The site on this FeoA family protein from Hippea posed a mixed chemical problem. Aliphatic side chains from strands, loops and a helix lay beside a lysine and polar backbone groups, so an antibody Fv had to cover greasy surface without leaving buried polar atoms unpaired.

Target sequence: MKLTNGEVGKSYIVASIDGGCIAKDRILKLGIIPGSTITIKRKAPLRGPFMVEVNGSDVVLGRGIASKIAIVEIK

Starting Fv: VH: QVHLEESGGGLVKPGGSLRLSCVASGFTFSSYHMSWIRQAPGKGLEWLSYIHKLGVPTSNADSMKGRFTISRDNARSSLYLQVHSLRVEDTAVYYCARDAKTSGGAGLIFDHWGQGTLVTVSS VL: QSALTQPPSASGTPGQRVTISCSGSSSNDGISDIHWYQQLPGTAPKLLIYSNNKRPSGVPDRFSGSRSGTSASLAISGLRSEDEADYYCAARPKFVIKAVFGTGTKVTVL

Structure prediction before any mutation:
Amino acid sequence: MKLTNGEVGKSYIVASIDGGCIAKDRILKLGIIPGSTITIKRKAPLRGPFMVEVNGSDVVLGRGIASKIAIVEIK
Amino acid sequence: QVHLEESGGGLVKPGGSLRLSCVASGFTFSSYHMSWIRQAPGKGLEWLSYIHKLGVPTSNADSMKGRFTISRDNARSSLYLQVHSLRVEDTAVYYCARDAKTSGGAGLIFDHWGQGTLVTVSS
Amino acid sequence: QSALTQPPSASGTPGQRVTISCSGSSSNDGISDIHWYQQLPGTAPKLLIYSNNKRPSGVPDRFSGSRSGTSASLAISGLRSEDEADYYCAARPKFVIKAVFGTGTKVTVL
């Protein structure tokens, strides 16, 4: 499941990061790594960007970047 | 005193199954990610499987895909590895290991290990 | 599919400095910080160095680690007979939850 399929107000755990070297480097520099907890705080309408919380900080992700982040539900 | 104790090893025939257990004490088990690592006689260390402190995600080494299932019971401070379709080359000492806490993700830094349990796969 | 390659053996006399290399294959995805484990004969491995160069409590300062690029080195200064063991480096790929151990190095004290 990709971060783009997540629900606002829910927390997830990052399982892996896909994409090319540039996308992977951008994701890493935002503090998003495998095993991180990520919470979706907002989704902009019309396939717009995501606001997420990771490591106590809010981060804005474009849909292209968000589609590279594989997540699992917390049960 | 952090302690990890594996059990459930033994002699098993090729094609058989086995369930390994690891009982943890001396720390808050539910706060730590855990892994299984094995070592064939006279060989090096091979990481097998990981489980997040919350029980998901899990991850297996590519060579073990579909044969090993890691699980945990936080209420019993216990870690498990279900092993299916055993082969002679699965003969090894199997260790459970605690993953050190890190500030943002899976560390895969094994700061405490059990003594291991021997699995022998032989006709 | 990067492996971590180590020399199969290293040796020294008491008091000498021994170094062990750990080399990753080139890959598009890089690897994490390098960790080192000591395995004394007949025992479970023990964390010796983590995050390239940090020592856990109880590890003597004669053990040190360093990192340059995809390569790492463990140094044992003031070699002692109790240092005779197998040594493993370890890392993970940056973007998946997997671990890789090095091929292992047997250190012999002559």
């Amino acid at each position: 499941m990709k971060l783009t399929n997540g629900e606002v107000g829910k927390s997830y755990i990052v399982a892996s990061i896909d994409g090319g070297c540039i996308a992977k480097d951008r994701i890493l520099k935002l503090g998003i790594i495998p095993g991180s907890t990520i919470t979706i705080k907002r989704k902009a309408p019309l396939r717009g960007p995501f606001m997420v919380e990771v490591n106590g900080s809010d981060v804005v992700l474009g849909r292209g970047i968000a589609s590279k982040i594989a997540i699992v539900e917390i049960k | 005193q952090v302690h990890l104790e594996e059990s459930g090893g033994g002699l098993v025939k090729p094609g058989g199954s086995l369930r390994l257990s690891c009982v943890a004490s001396g720390f808050t088990f539910s706060s730590y990610h855990m892994s299984w690592i094995r070592q064939a006689p006279g060989k090096g260390l091979e990481w097998l499987s990981y489980i997040h402190k919350l029980g998901v995600p899990t991850s297996n080494a590519d060579s073990m895909k579909g044969r090993f299932t890691i699980s945990r019971d936080n209420a019993r401070s216990s870690l498990y590895l279900q092993v299916h379709s055993l082969r002679v080359e699965d003969t090894a000492v199997y260790y459970c290991a605690r993953d050190a806490k890190t500030s943002g993700g899976a560390g895969l830094i094994f700061d405490h290990w059990g003594q291991g349990t021997l699995v022998t796969v032989s006709s | 599919q990067s492996a971590l390659t180590q020399p199969p053996s290293a040796s020294g006399t008491p008091g000498q400095r021994v170094t062990i290399s750990c080399s990753g294959s080139s890959s598009n995805d890089g690897i994490s910080d390098i960790h080192w484990y000591q395995q004394l004969p007949g025992t479970a491995p023990k964390l010796l160095i983590y995050s390239n160069n940090k020592r856990p409590s109880g590890v003597p300062d004669r053990f040190s680690g360093s990192r340059s690029g995809t390569s790492a080195s463990l140094a044992i200064s003031g070699l002692r007979s109790e240092d005779e063991a197998d040594y493993y480096c370890a890392a993970r790929p940056k973007f998946v939850i997997k671990a890789v151990f090095g091929t292992g190095t047997k250190v012999t004290v002559l």

Numbering is sequential along each chain, and binder residues are marked VH or VL. All structures and outcomes here are model predictions, none of them tested by experiment. Each trial was made on the working design, the best up to that point, and compared with it.

## Trial 1: VL 97

VL Ile97Val shortened a CDR-L3 side chain that rested on target Pro34. The mutant was predicted to bind far less avidly and was dropped. No reliable complex emerged. Losing one methyl group hardly explains so much, although the starting interface may have had little margin.

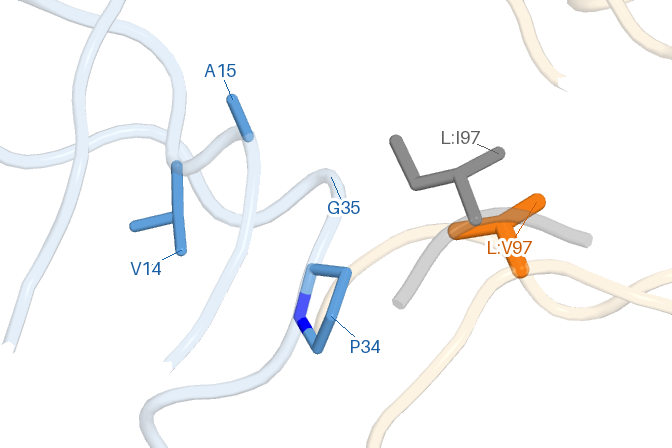
VL Ile97Val by target Pro34 and Gly35, with the old side chain gray, the new one orange and target residues blue. In every panel, a dashed line is a polar contact in that particular model; the text counts only contacts that most of the models share.

## Trial 2: VH 103, VL 92, 95 and 97

VH Ser103Ile came with VL Arg92Lys/Phe95Tyr/Ile97Arg. VL Phe95 had paired its backbone with target Ile17 and packed against Ile17, Lys24 and Leu28. VL Ile97 lay on target Pro34, and the other two made only glancing contact. The predicted consequence was greatly weakened binding, with no dependable pose. Adding a hydroxyl and a charge at nonpolar contacts may have been costly.

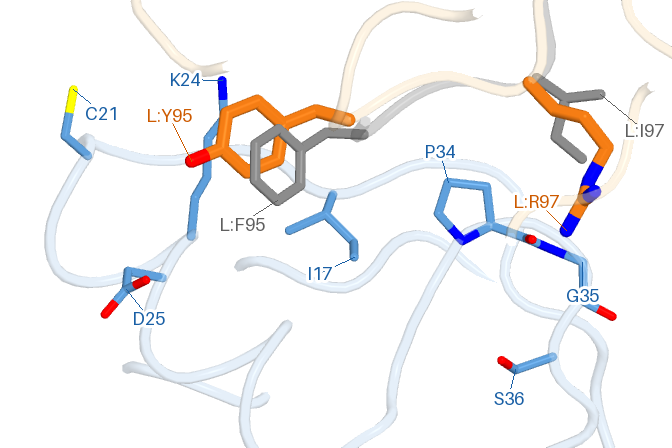
VL Phe95Tyr/Ile97Arg, overlaid on the earlier pose, near target Ile17, Lys24 and Pro34.

## Trial 3: VL 29, 94, 95 and 97

VL Asp29Met/Lys94Phe/Phe95His/Ile97Ser replaced a salt-bridge partner of target Lys24, a lysine grazing target Leu28 and Pro34, and both CDR-L3 packing residues. The variant showed much poorer predicted binding and could not be placed with confidence. The more polar VL His95 and Ser97 plausibly gave up hydrophobic burial, but no mutation could be singled out.

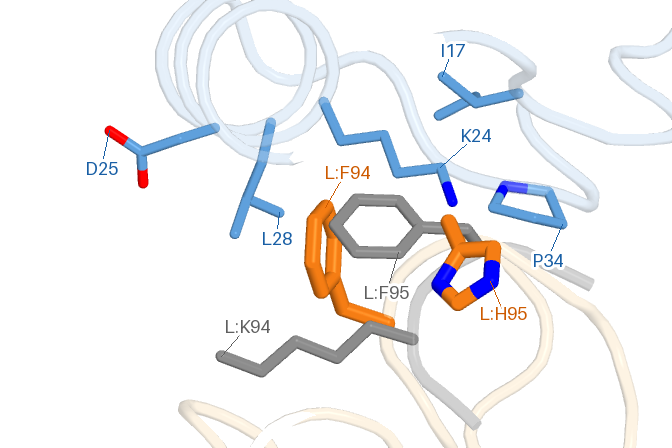
VL Lys94Phe/Phe95His near target Ile17, Lys24 and Leu28.

## Trial 4: VL 93

VL Pro93Tyr altered a CDR-L3 residue with no lasting target contact. The result was a far tighter binder in the prediction, and it became the working design. The tyrosine did not engage the target either, but VL Lys94 now packed on target Leu28, while the VL Asp29 salt bridge disappeared. Removing proline's backbone constraint may have let the loop settle differently.

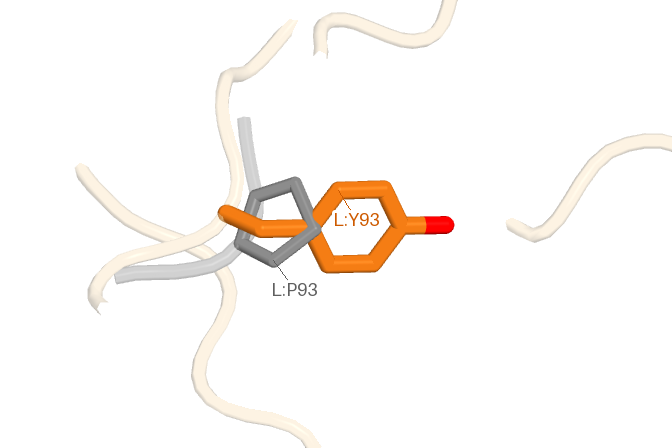
VL Pro93Tyr, with no target residue near enough to draw.

## Trial 5: VH 33 and 106

In VH His33Ser/Ala106Tyr, the histidine had no steady contact and the alanine shared a backbone hydrogen bond with target Pro34. The mutant was expected to bind more avidly and was carried forward. VH Tyr106 traded that bond for packing on target Ile33, while VH His52 and VL Arg92 gained hydrogen bonds to the backbone of target Gly35 and Pro34, respectively. A ring covering aliphatic surface was a plausible benefit, though VH Ser33, still out of contact, may have contributed.

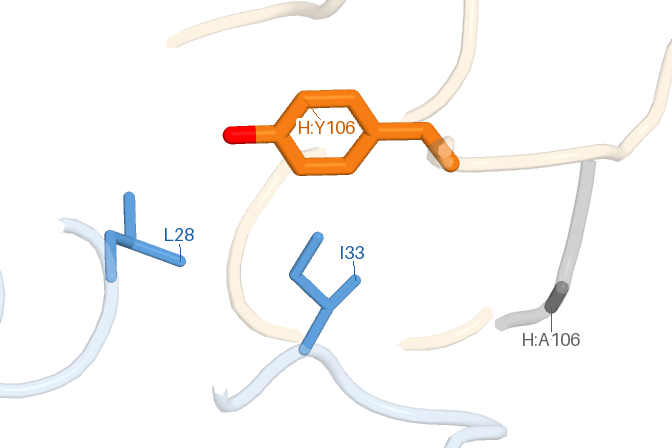
VH Ala106Tyr by target Leu28 and Ile33, with the old binder overlaid on the new pose.

## Trial 6: VH 57 and 104, VL 30 and 95

VH Pro57Leu/Gly104Asn came with VL Gly30Asp/Phe95Ala. The proline had packed on target Ile13 and Val72, the phenylalanine on Ile17, Lys24 and Leu28, and the glycines touched little or nothing. The computed consequence was strengthened binding, so all four were kept.

VH Leu57 covered target Ala15 and Val72, while VH Val56 lost its packing on Val72. VL Ala95 retained the backbone bond to target Ile17 and contact with Lys24, and VH Tyr106 reached target Leu28. The phenyl ring was apparently dispensable here, perhaps because the tyrosine took over part of its surface. VH Asn104 and VL Asp30 made no firm contacts.

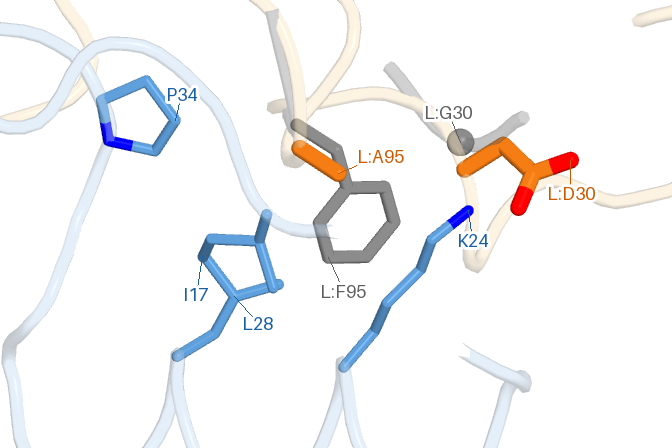
VL Gly30Asp/Phe95Ala with target Ile17, Lys24 and Leu28.

## Trial 7: VH 106, VL 92, 95 and 96

VH Tyr106Arg with VL Arg92Gln/Ala95Trp/Val96Glu changed the ring on target Leu28 and Ile33, the hydrogen-bond donor to Pro34, the alanine at Ile17 and Lys24, and a peripheral valine. The variant showed poorer predicted binding and was discarded. VL Trp95 packed on target Ile17, Lys24 and Leu28, but VH Arg106 and VL Lys94 left Leu28, and the bonds to Pro34 and Gly35 vanished. Extra aromatic contact seemingly could not repay those losses.

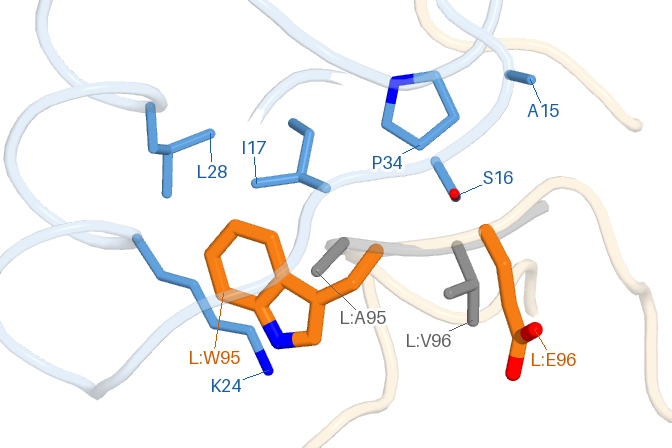
VL Ala95Trp/Val96Glu near target Ser16, Ile17, Lys24 and Leu28.

## Trial 8: VH 52 and 106

VH His52Asp/Tyr106Asn removed two rings. The histidine had packed on target Ile13 and Gly35 and bonded to the Gly35 backbone, and the tyrosine had covered Leu28 and Ile33. The resulting binder was modelled as far looser. VH Asp52 only brushed target Ile13, though VH Val56 now packed there, and VH Asn106 bonded to the Gly35 backbone. Small polar groups probably could not replace the lost hydrophobic cover.

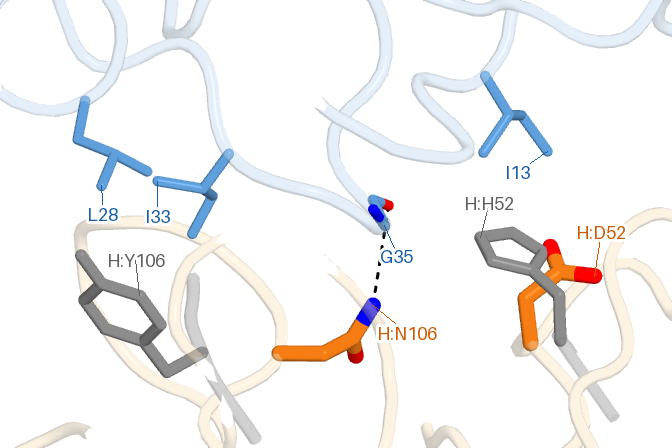
VH His52Asp/Tyr106Asn with target Ile13, Leu28, Ile33 and Gly35.

## Trial 9: VH 57, VL 95

VH Leu57Phe and VL Ala95Pro changed the leucine on target Ala15 and Val72 and the alanine backbone-paired with Ile17. The mutant was expected to bind far less avidly, and no trustworthy pose was found. Proline lacks an amide hydrogen and restricts the backbone, so it may have broken that pairing. The phenylalanine could also have crowded its site.

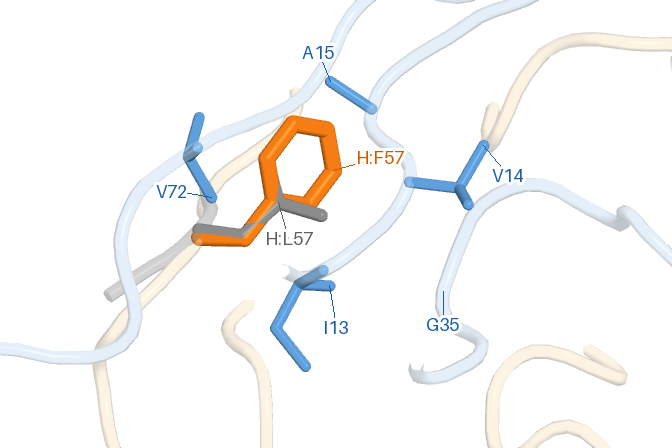
VH Leu57Phe, overlaid on the earlier pose, near target Ile13, Ala15 and Val72.

## Trial 10: VH 56

VH Val56Ala trimmed a side chain that skimmed target Ile13 and Val72 through Lys75. The predicted consequence was essentially preserved binding, and the working design stayed unchanged. Alanine skimmed the same residues, while VH Leu54 gained packing on target Ile13. The valine's extra carbons apparently added little.

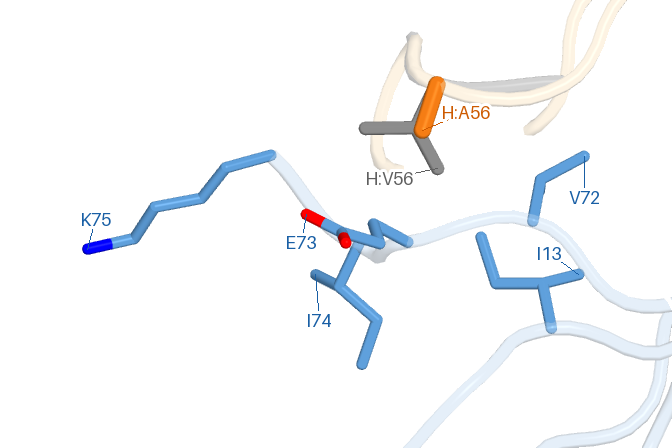
VH Val56Ala beside target Ile13 and Val72 through Lys75.

## Trial 11: VH 50 and 54

VH Tyr50Val/Leu54Phe replaced a tyrosine grazing target Gly35 and a leucine resting on Ile74. The variant showed much poorer computed binding. VH Phe54 reached both target Ile13 and Ile74, but VH Val50 made no steady contact and VH Leu57 came off target Val72. Either the new ring displaced CDR-H2 or the tyrosine had supported it; the pair left this unresolved.

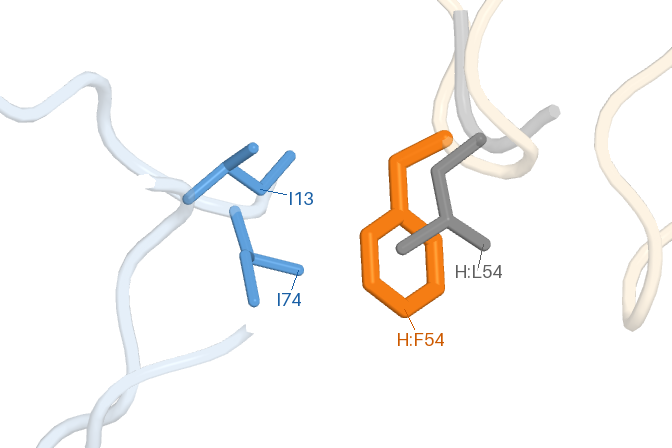
VH Leu54Phe with target Ile13 and Ile74.

## Trial 12: VL 97

VL Ile97Trp put an indole in place of the isoleucine on target Pro34. The prediction was a far looser binder, with no credible docked arrangement. The space beside the proline was probably too small for the ring.

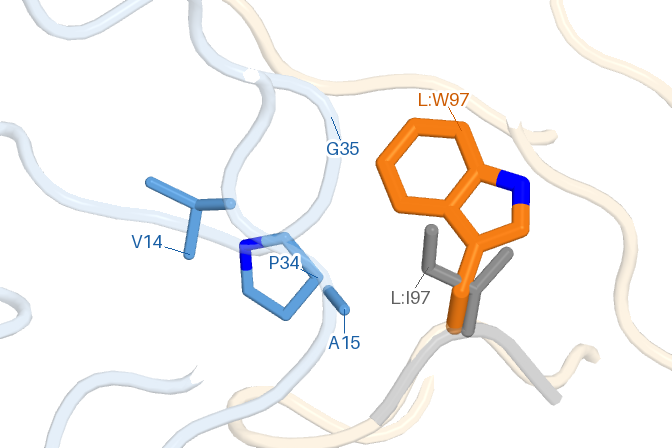
VL Ile97Trp near target Val14, Ala15, Pro34 and Gly35.

## Trial 13: VH 54 and 106

VH Leu54Gly/Tyr106Leu altered the residues on target Ile74 and on Leu28 and Ile33, respectively. The mutant was predicted to bind less avidly. VH Gly54 had no lasting contact, and VH Leu106 held target Ile33 without reaching Leu28. Both changes uncovered nonpolar surface, which likely explained the decline.

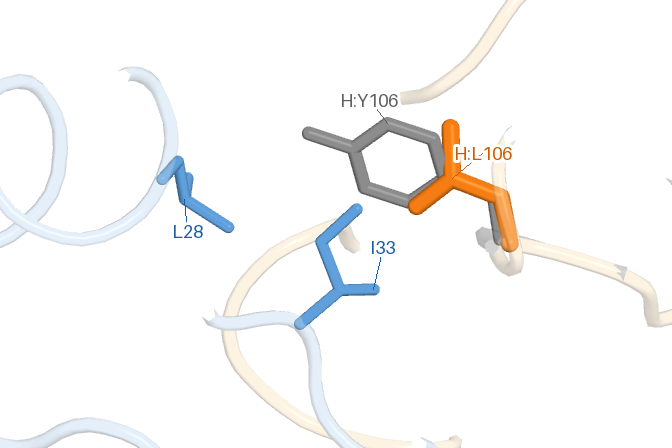
VH Tyr106Leu with target Leu28 and Ile33.

## Trial 14: VH 54 and 106, VL 96 and 97

VH Leu54Ala/Tyr106Ile with VL Val96Ile/Ile97Val changed residues packing on target Ile74, Leu28, Ile33 and Pro34, plus the peripheral valine. The modelled consequence was greatly weakened binding. VH Ala54 left target Ile74, VH Ile106 shifted to packing and backbone bonding with Pro34, and both new VL residues made only faint contact. VH Asn104 picked up target Ile33, but VH Leu57 lost Val72 and VL Arg92 lost its hydrogen bond. The cost was probably cumulative.

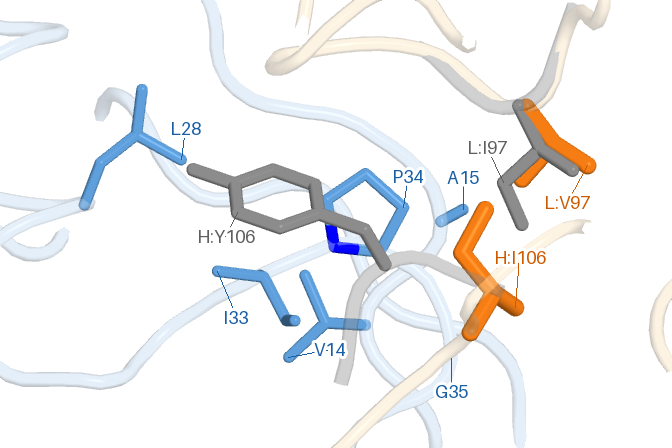
VH Tyr106Ile and VL Ile97Val near target Leu28, Ile33 and Pro34.

## Trial 15: VL 97

VL Ile97Val again shortened the side chain on target Pro34, now alone in the updated working design. The variant showed roughly unchanged predicted binding and was not adopted. Valine still packed on the proline, and VH Val56 gained packing on target Ile13 and Val72. The contrast with trial 1 suggested that the remodelled interface could absorb a small loss that the original could not.

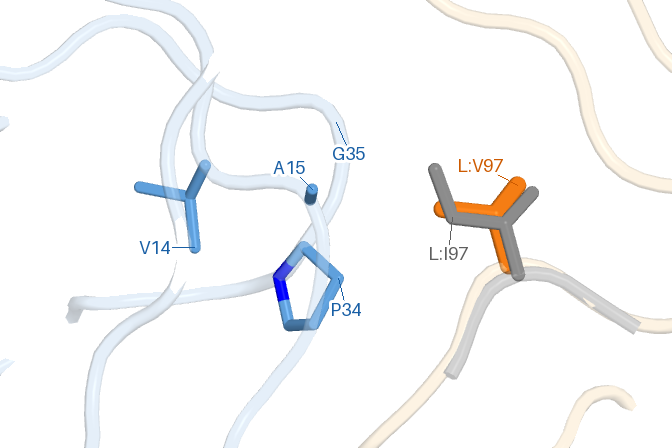
VL Ile97Val beside target Ala15 and Pro34.

## Trial 16: VL 94 and 97

VL Lys94Tyr/Ile97Trp placed aromatics at the contacts with target Leu28 and Pro34. The resulting binder was computed to be far looser, and its pose was uncertain. Tryptophan alone had done likewise in trial 12, so little could be inferred about the tyrosine.

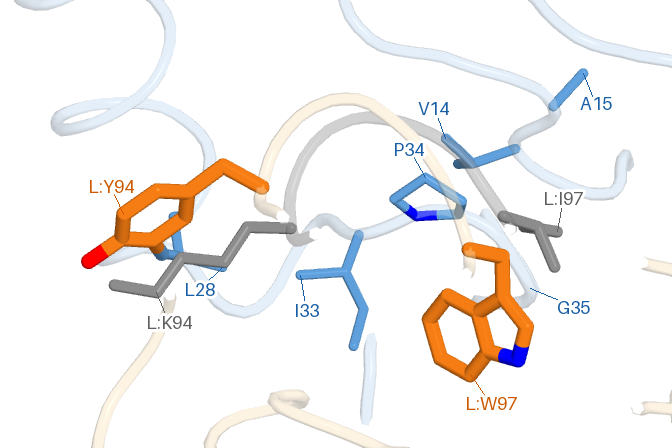
VL Lys94Tyr/Ile97Trp near target Leu28, Ile33 and Pro34.

## What the predictions favored

The overall best design came from trial 6 and carried VH His33Ser/Pro57Leu/Ala106Tyr/Gly104Asn and VL Gly30Asp/Pro93Tyr/Phe95Ala. It was predicted to bind far better than the start, with a confidently modelled interface.

Final Fv: VH: QVHLEESGGGLVKPGGSLRLSCVASGFTFSSYSMSWIRQAPGKGLEWLSYIHKLGVLTSNADSMKGRFTISRDNARSSLYLQVHSLRVEDTAVYYCARDAKTSNGYGLIFDHWGQGTLVTVSS VL: QSALTQPPSASGTPGQRVTISCSGSSSNDDISDIHWYQQLPGTAPKLLIYSNNKRPSGVPDRFSGSRSGTSASLAISGLRSEDEADYYCAARYKAVIKAVFGTGTKVTVL

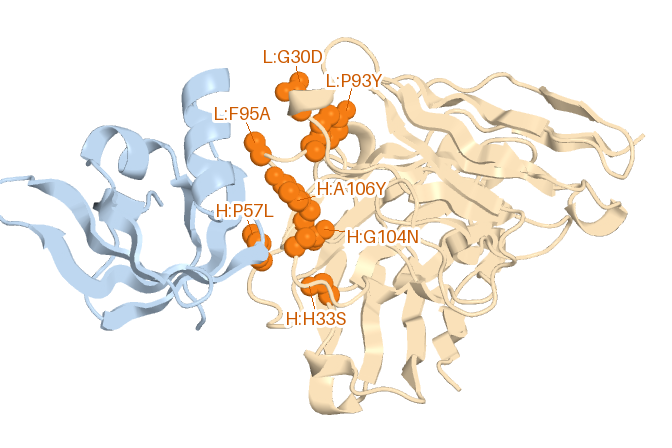
The final complex, with the target pale blue, the binder pale orange and the changed side chains as orange spheres.

The predictions favored fitted hydrophobic cover joined to backbone hydrogen bonds. That meant leucines at VH 54 and VH 57 for target Ile74, Ala15 and Val72, and a tyrosine at VH 106 spanning target Leu28 and Ile33, with VL Lys94 also on Leu28. VH His52 covered target Ile13 and bonded to the Gly35 backbone, and VL Arg92 bonded to that of Pro34. Most of these preferences rested on combined mutations.

At VL 95, alanine sufficed to pair backbones with target Ile17. VL 97 needed a compact branched side chain on target Pro34, with isoleucine safer than valine. Tyrosine was strongly favored over proline at VL 93 despite making no steady contact, whereas VH 56 tolerated trimming and the salt bridge to target Lys24 was dispensable.

The clearest thing to avoid was tryptophan at VL 97. Variants with proline at VL 95, small side chains at VH 54, aspartate at VH 52 or any tested replacement of VH Tyr106 were also disfavored, though always alongside other changes.